The target is phosphoenolpyruvate-protein phosphotransferase from Enterobacterales.

Target sequence: MPLIVEFTCELPNGVHARPASHVETLCNTFTSQIEWHNLRTDRKGSAKSALALIGTDTLAGDHCQLVISGADEQVACQRLSQWLRDEFPLCDAPLAEIKKQRTGAASGVVDPAESADLPRP

Starting nanobody binder, numbered sequentially rather than by an antibody scheme: QLQLVESGGGLVQAGGSMRLSCAASGFLLKDWSGWHRQAPGKQRELVAKIDGGGTGYDDSVKGRFTISRDNTKNTVYLQMNSLKVEDTAVYYCAAAVISGKIAVYYWGQGTQVTVSS

In silico complex, binder last:
């Protein structure tokens, strides 16, 4: 069974080229297959392809999953979970805005227990 | 490695009882835990869950199935009574590990339950 990481997209402009490039770059450091699933649109794409990520039409507030399977899936899951929590909300900002945002709290709350009730294999 | 291991499945006559067990290793069962099932040709469905707010059941199993969790054994159970042929399915244990705003879901490999008439 693959590992599943569930989260909400907190990017105000959604997953366009800049955030998609960051996801692609990080995910390509792992050998595991990593699929991005937008639960609102029911679109899926490899998280190792910025074009596939953009094709999921992920907008602010969308509930999403990363589906991770492979030899390094535990390491990938741990790193991606941490990155989604700490870095992803900031990845669409220019450097000056990133410094400004790091002095404030990120918004958005996902209740993983409720979101987990019906994972979609 | 982080994993869930189910046991206790098998063949049982209608009207009978069976207890499924699911032991977690590498993490503690303290947040959401549950049992899903998938009958041939059907989608996987949630059967029972247990979390900090208590237990919940699908209407088709209320009064017959009981979920419980033993934190000292890091194990979640499904007690199935008054079994029907319609309960025949592969039963999957699931659990969520919550870290801040992120949830990670783990699944067992499943255990077959077959109810004969």
């Amino acid at each position: 069974m693959p590992l599943i990481v569930e989260f909400t997209c907190e990017l105000p402009n959604g997953v366009h080229a800049r955030p998609a490039s960051h996801v692609e770059t990080l995910c390509n450091t792992f050998t595991s297959q990593i699929e991005w699933h937008n639960l609102r649109t029911d679109r899926k794409g490899s998280a190792k392809s910025a074009l596939a990520l953009i094709g999921t039409d992920t907008l602010a507030g969308d509930h999403c999953q990363l589906v991770i399977s492979g030899a390094d899936e535990q390491v990938a899951c741990q790193r991606l979970s941490q990155w989604l929590r700490d870095e992803f909300p900031l990845c669409d900002a220019p450097l000056a805005e990133i410094k400004k945002q790091r002095t404030g709290a990120a918004s958005g709350v996902v209740d993983p227990a409720e979101s987990a009730d019906l994972p979609r294999p | 490695q982080l994993q869930l291991v189910e046991s206790g499945g098998g063949l049982v006559q209608a009207g009978g009882s069976m207890r499924l067990s699911c032991a977690a290793s590498g993490f503690l069962l303290k947040d959401w835990s549950g049992w899903h099932r998938q009958a041939p040709g059907k989608q996987r469905e949630l059967v029972a869950k247990i979390d900090g707010g208590g237990t919940g059941y699908d209407d088709s199993v209320k009064g017959r199935f009981t979920i419980s969790r033993d934190n000292t054994k890091n194990t979640v159970y499904l007690q199935m009574n008054s079994l029907k042929v319609e309960d025949t399915a592969v039963y999957y244990c699931a659990a969520a590990v919550i870290s801040g705003k992120i949830a990670v879901y783990y699944w067992g490999q499943g255990t077959q339950v077959t109810v004969s008439s």

All structures and changes in binding described here are computed predictions, not measurements.

Trial 1. Binder residue I102, in the CDR3 loop, rests against the target's F7, S81, L84 and R85. What does I102F do?

Result: The modelled interaction gets much weaker, and the variant cannot be placed reliably on the target. A rigid aromatic ring is probably too bulky for the space that isoleucine fills.

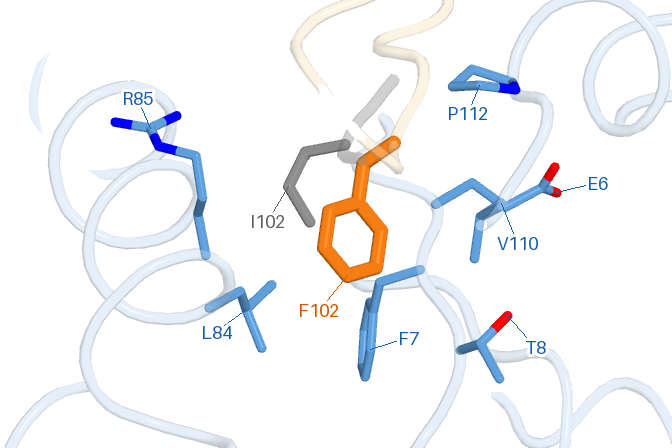
I102F laid onto the earlier pose near target F7, L84 and R85, with the old side chain gray, the new one orange and target residues blue. Here and below, any dashes link polar atoms that lie close in one sampled model; only those that persist from model to model count as bonds in the text.

Trial 2. In CDR3, A103 and Y105 form backbone-to-backbone hydrogen bonds with target E6 and I4, respectively. Y105 also lies against target I4, E6 and P112, and hydrogen-bonds to E6 and the P112 backbone. How do A103L and Y105L fare together?

Result: The pair weakens the modelled interaction and leaves the binder's placement uncertain. Losing the tyrosine's ring and hydroxyl is a plausible cause, though either edit could contribute.

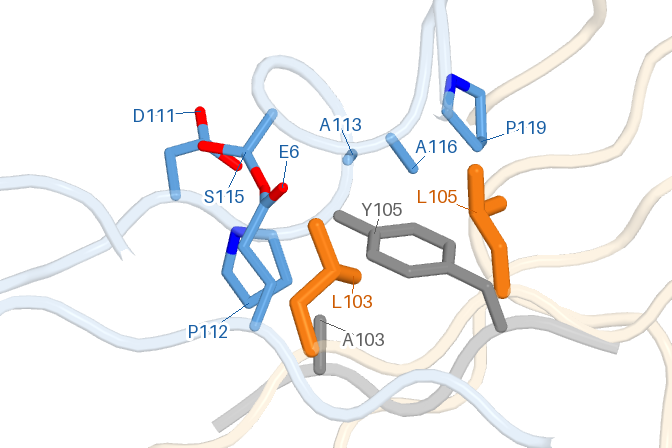
A103L and Y105L laid onto the earlier pose, near target E6, D111 and P112.

Trial 3. The same binder residues pair with the backbone of target E6 and I4. What if the edits are A103Y and Y105F?

Result: Again the modelled interaction is weaker, with no dependable arrangement to inspect. Phenylalanine lacks the hydrogen-bonding hydroxyl, and tyrosine at 103 may crowd the paired strands, but the two effects cannot be separated.

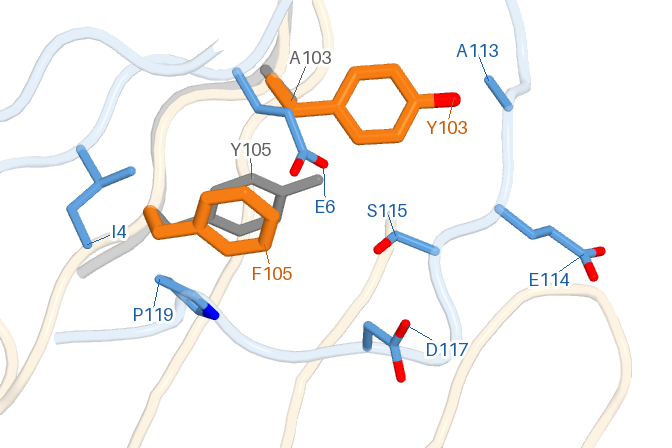
A103Y and Y105F with target I4, E6 and A113.

Trial 4. Binder Y105 uses both its ring and its polar groups at target I4, E6 and P112. What happens with Y105W alone?

Result: The modelled interaction gets stronger, and Y105W is carried forward. Tryptophan keeps the packing and the hydrogen bonds to I4 and E6, and also reaches target L118. The bond to the P112 backbone goes, as does the contact between binder W32 and target A113. The broader ring, still able to donate a hydrogen bond, seems to outweigh those losses.

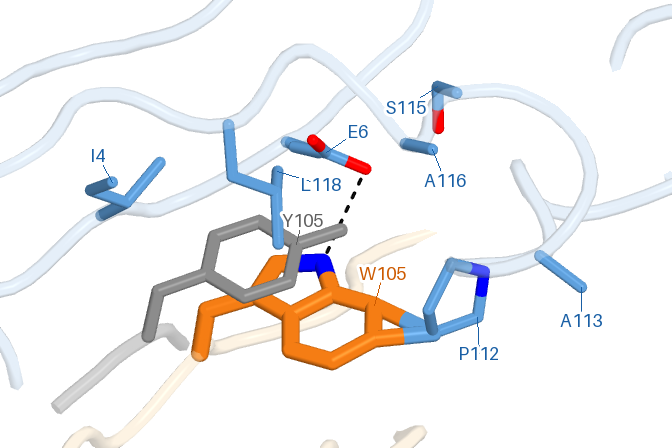
Y105W among target I4, E6, P112 and L118.

Trial 5. Binder S33, in CDR1, has no lasting contact with the target, while S99, in CDR3, hydrogen-bonds to target R85. What comes of S33T with S99Q?

Result: The modelled interaction is about the same, and neither edit is kept. T33 stays out of steady contact, Q99 only grazes target S81 and R85, and binder I102 loses touch with target L84. The serine's hydrogen bond may therefore contribute little.

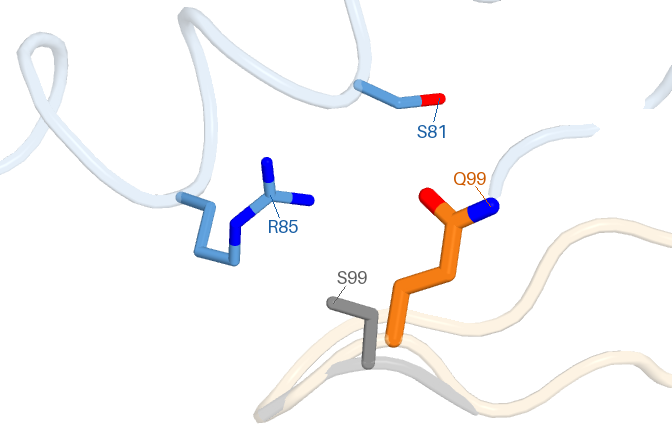
S99Q beside target S81 and R85.

Trial 6. Binder K101 lies against target E10 and forms a salt bridge with it, while W105 covers target I4, E6, P112 and L118. What is the effect of K101N plus the reversal W105Y?

Result: This combination gives a weaker modelled interaction. N101 makes a hydrogen bond to E10 in place of the salt bridge, and Y105 holds I4 and E6 but misses P112 and L118. The binder shifts, and its W107 also leaves L118. Trial 4 suggests that the smaller ring is partly responsible, and the lost charge may add to the cost.

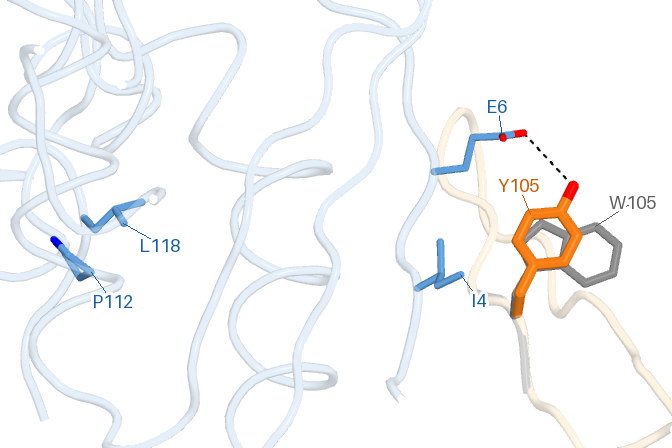
W105Y with target I4, E6, P112 and L118.

Trial 7. Binder A96, early in CDR3, makes no consistent contact with the target. Does A96I make a difference?

Result: The modelled interaction becomes far weaker, and no reliable bound position emerges. Target contacts do not explain this. The larger, branched side chain may disturb how the loop folds against the rest of the nanobody.

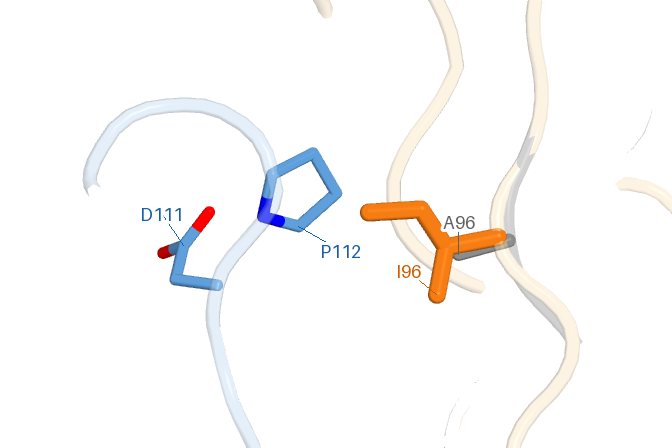
A96I laid onto the earlier pose, with target D111 and P112.

Trial 8. In CDR3, I98 leans on target V109. How does the design respond to I98T?

Result: The edit weakens the modelled interaction. T98 finds no steady partner, the binder moves, and its W107 loses target L118. The cost may come from this rearrangement more than from the missing V109 contact itself.

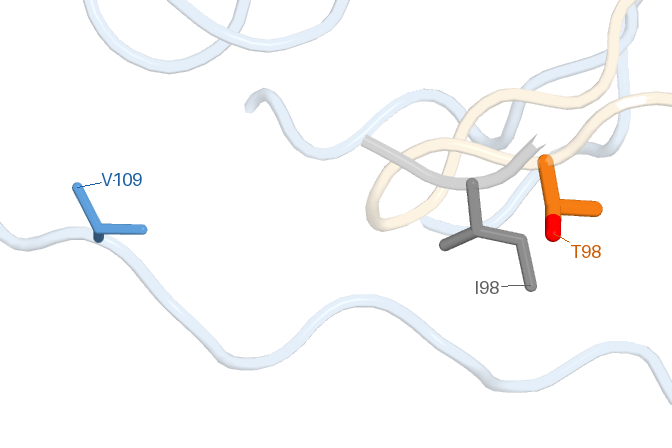
I98T and target V109.

Trial 9. Binder W105 spans target I4, E6, P112 and L118, and hydrogen-bonds to I4 and E6. What does W105L do by itself?

Result: A much weaker modelled interaction follows, with the binder's position in doubt. Leucine is hydrophobic too, so the site probably depends on tryptophan's broad, flat surface and perhaps its hydrogen-bond donor.

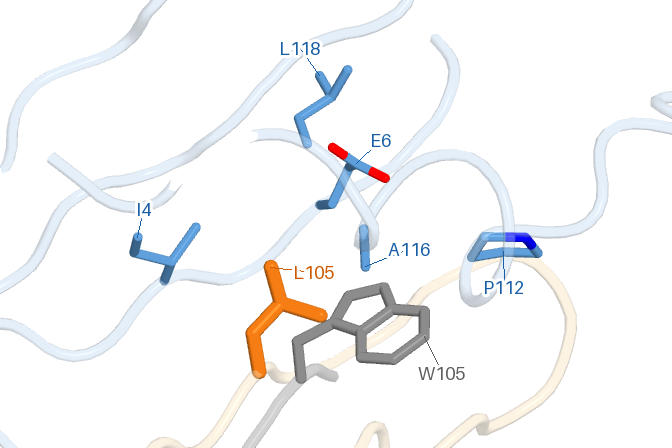
W105L near target I4, E6, P112 and L118.

Trial 10. Binder A103 pairs with the backbone of target E6, and binder Y106 sits against target L3. What happens with A103V and Y106V?

Result: The modelled interaction gets much stronger, and both edits join Y105W in the best design so far. The valines keep their predecessors' contacts, while binder I102, V104 and W107 lose target F7, V5 and L118, respectively, so contacts do not account for the gain. Valine favors an extended backbone and may steady this stretch for strand pairing, but neither edit can be credited alone.

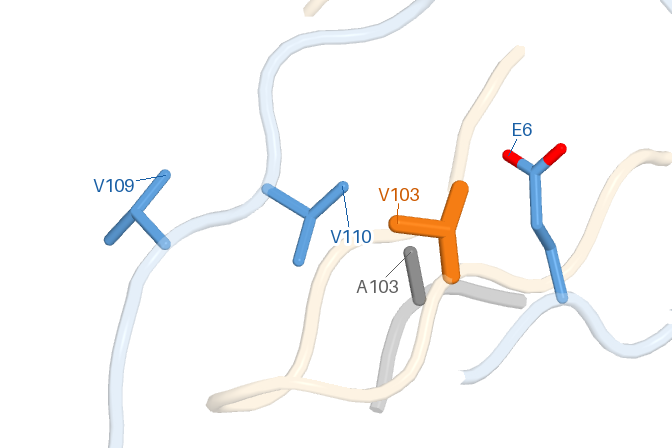
A103V with target E6, V109 and V110.

Trial 11. Binder I98 still touches target V109. What follows from I98E, which puts a negative charge there?

Result: There is little change in the modelled interaction, and isoleucine stays. E98 has no persistent target contact, which suggests that touching V109 is dispensable in this design.

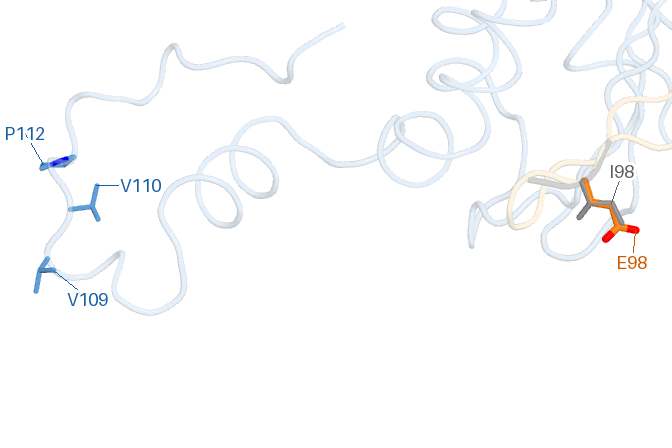
I98E with target V109, V110 and P112.

Trial 12. Binder W105 now lies against target I4, E6 and P112, with hydrogen bonds to the I4 backbone and to E6. How does W105M fare?

Result: The modelled interaction weakens sharply. M105 keeps the backbone bond and touches target E6 and L118, but gives up the hydrogen bond to E6 and the packing against I4 and P112. As with leucine, a narrow side chain appears to be a poor substitute for the large ring.

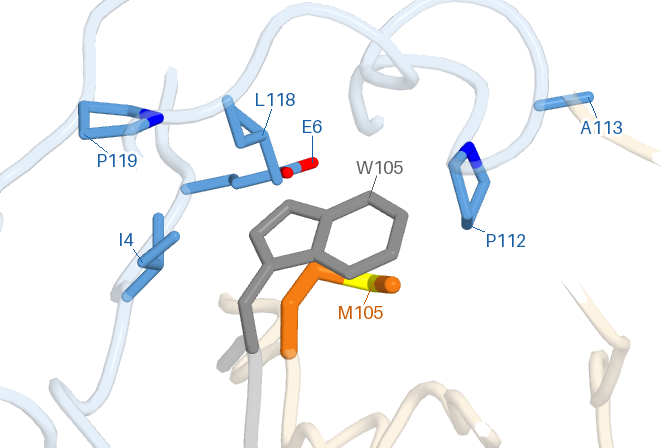
W105M among target I4, E6, P112 and L118.

Trial 13. Binder I98 rests on target V109, which binder G100 only brushes. What do I98K and G100R do together?

Result: They make the modelled interaction stronger, and both are carried forward. K98 meets target P112, while R100 forms a salt bridge with target D86 and lies against target R85 despite their like charges. The binder shifts, its I102 trading target S81 for V5 and its W107 gaining target P121. The salt bridge may outweigh the nearby repulsion, although the gain belongs to the pair of edits.

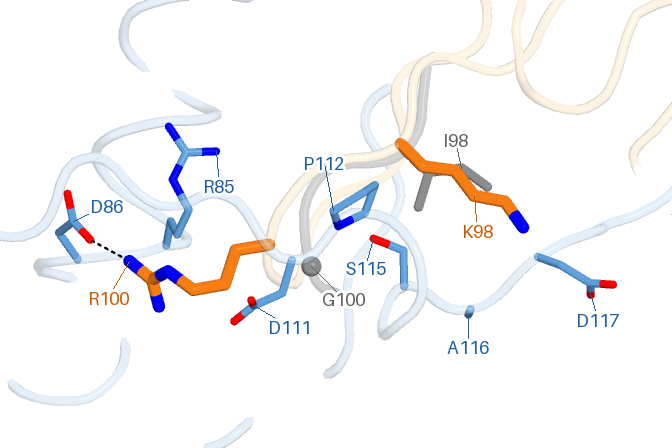
I98K and G100R near target R85, D86 and P112, with the old binder laid onto the new pose.

Trial 14. In CDR1, W32 makes glancing contact with target L118. Binder K101 touches target R85 and E10, forming a salt bridge with the latter. What is the effect of W32M with K101N?

Result: The modelled interaction is far weaker. M32 has no steady target contact, N101 retains only a hydrogen bond to E10, and the binder shifts, returning I102 from target V5 to S81. Both trials containing K101N lose ground, which points to the salt bridge, but neither isolates it.

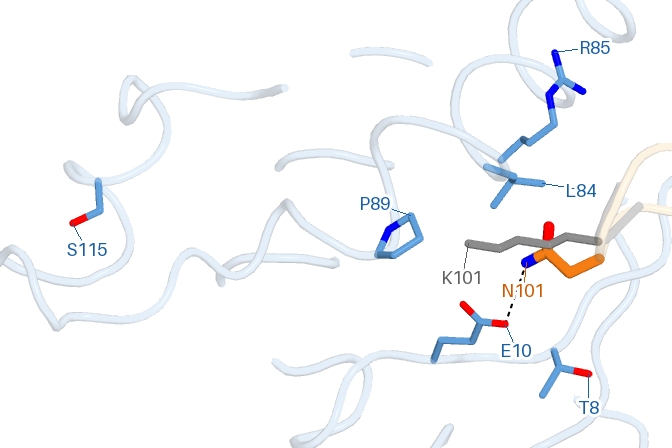
K101N with target T8, E10 and R85.

Trial 15. Binder R100 lies against target R85 and pairs with the charge of D86, while binder V103 bonds to the backbone of target E6. What comes of R100T and V103Y?

Result: The modelled interaction gets weaker. Y103 keeps the backbone bond and adds contacts with target V109, V110, D111 and P112. T100 still touches R85 but has no salt bridge, and binder W107 loses target P121. The added packing may fail to repay the lost charge pair, or tyrosine may itself fit poorly.

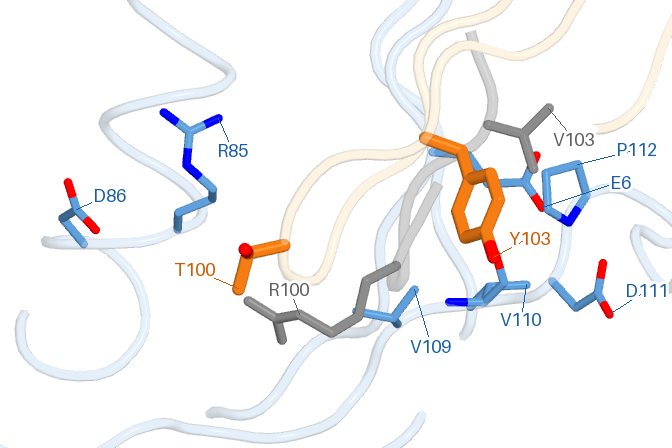
R100T and V103Y with target E6, R85, D86 and V109 through P112.

Trial 16. Binder S99 hydrogen-bonds to target R85. What does S99Q do on its own?

Result: The modelled interaction is essentially unchanged, so serine stays. Q99 also bonds to R85, while binder I102 exchanges target L84 for S81. Either neutral polar side chain seems to serve.

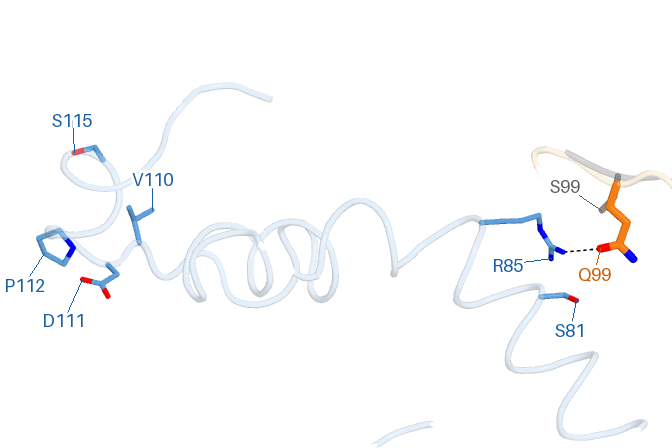
S99Q near target S81 and R85.

The best design overall comes from trial 13. It carries I98K, G100R, A103V, Y105W and Y106V, and its modelled interaction is much stronger than that of the starting design.

Final sequence: QLQLVESGGGLVQAGGSMRLSCAASGFLLKDWSGWHRQAPGKQRELVAKIDGGGTGYDDSVKGRFTISRDNTKNTVYLQMNSLKVEDTAVYYCAAAVKSRKIVVWVWGQGTQVTVSS

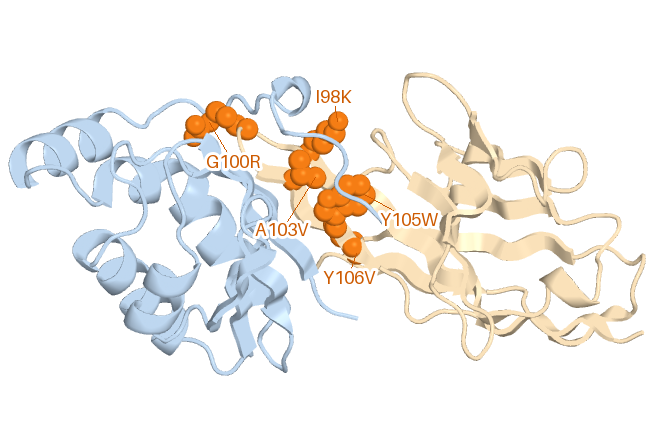
The whole final complex, with the target pale blue, the binder pale orange and side chains that differ from the start as orange spheres.

Against this target, the predictions favor a CDR3 that lies alongside the target strand from L3 to F7, with binder positions 103 and 105 bonding to the backbone of E6 and I4. Tryptophan is the best residue tried at 105, where it finally rests on target I4 and P119. Valines at 103 and 106 are favored as a pair, and isoleucine suits 102, against target V5 and L84. Binder V104 and W107 add packing on target C77, M1 and P121, though no alternatives are tried there.

The predictions also favor positive side chains at binder 100 and 101, facing target D86 and E10, along with lysine at 98, although this evidence comes from paired edits. Position 99 accepts serine or glutamine beside target R85.

The edits most clearly worth avoiding for predicted binding are phenylalanine at 102, leucine or methionine at 105, and isoleucine at 96, even though alanine there has no steady target contact. Threonine at 98 is also unfavorable, and leucine or tyrosine at 103 is suspect, since each appears only in combinations that weaken the modelled interaction.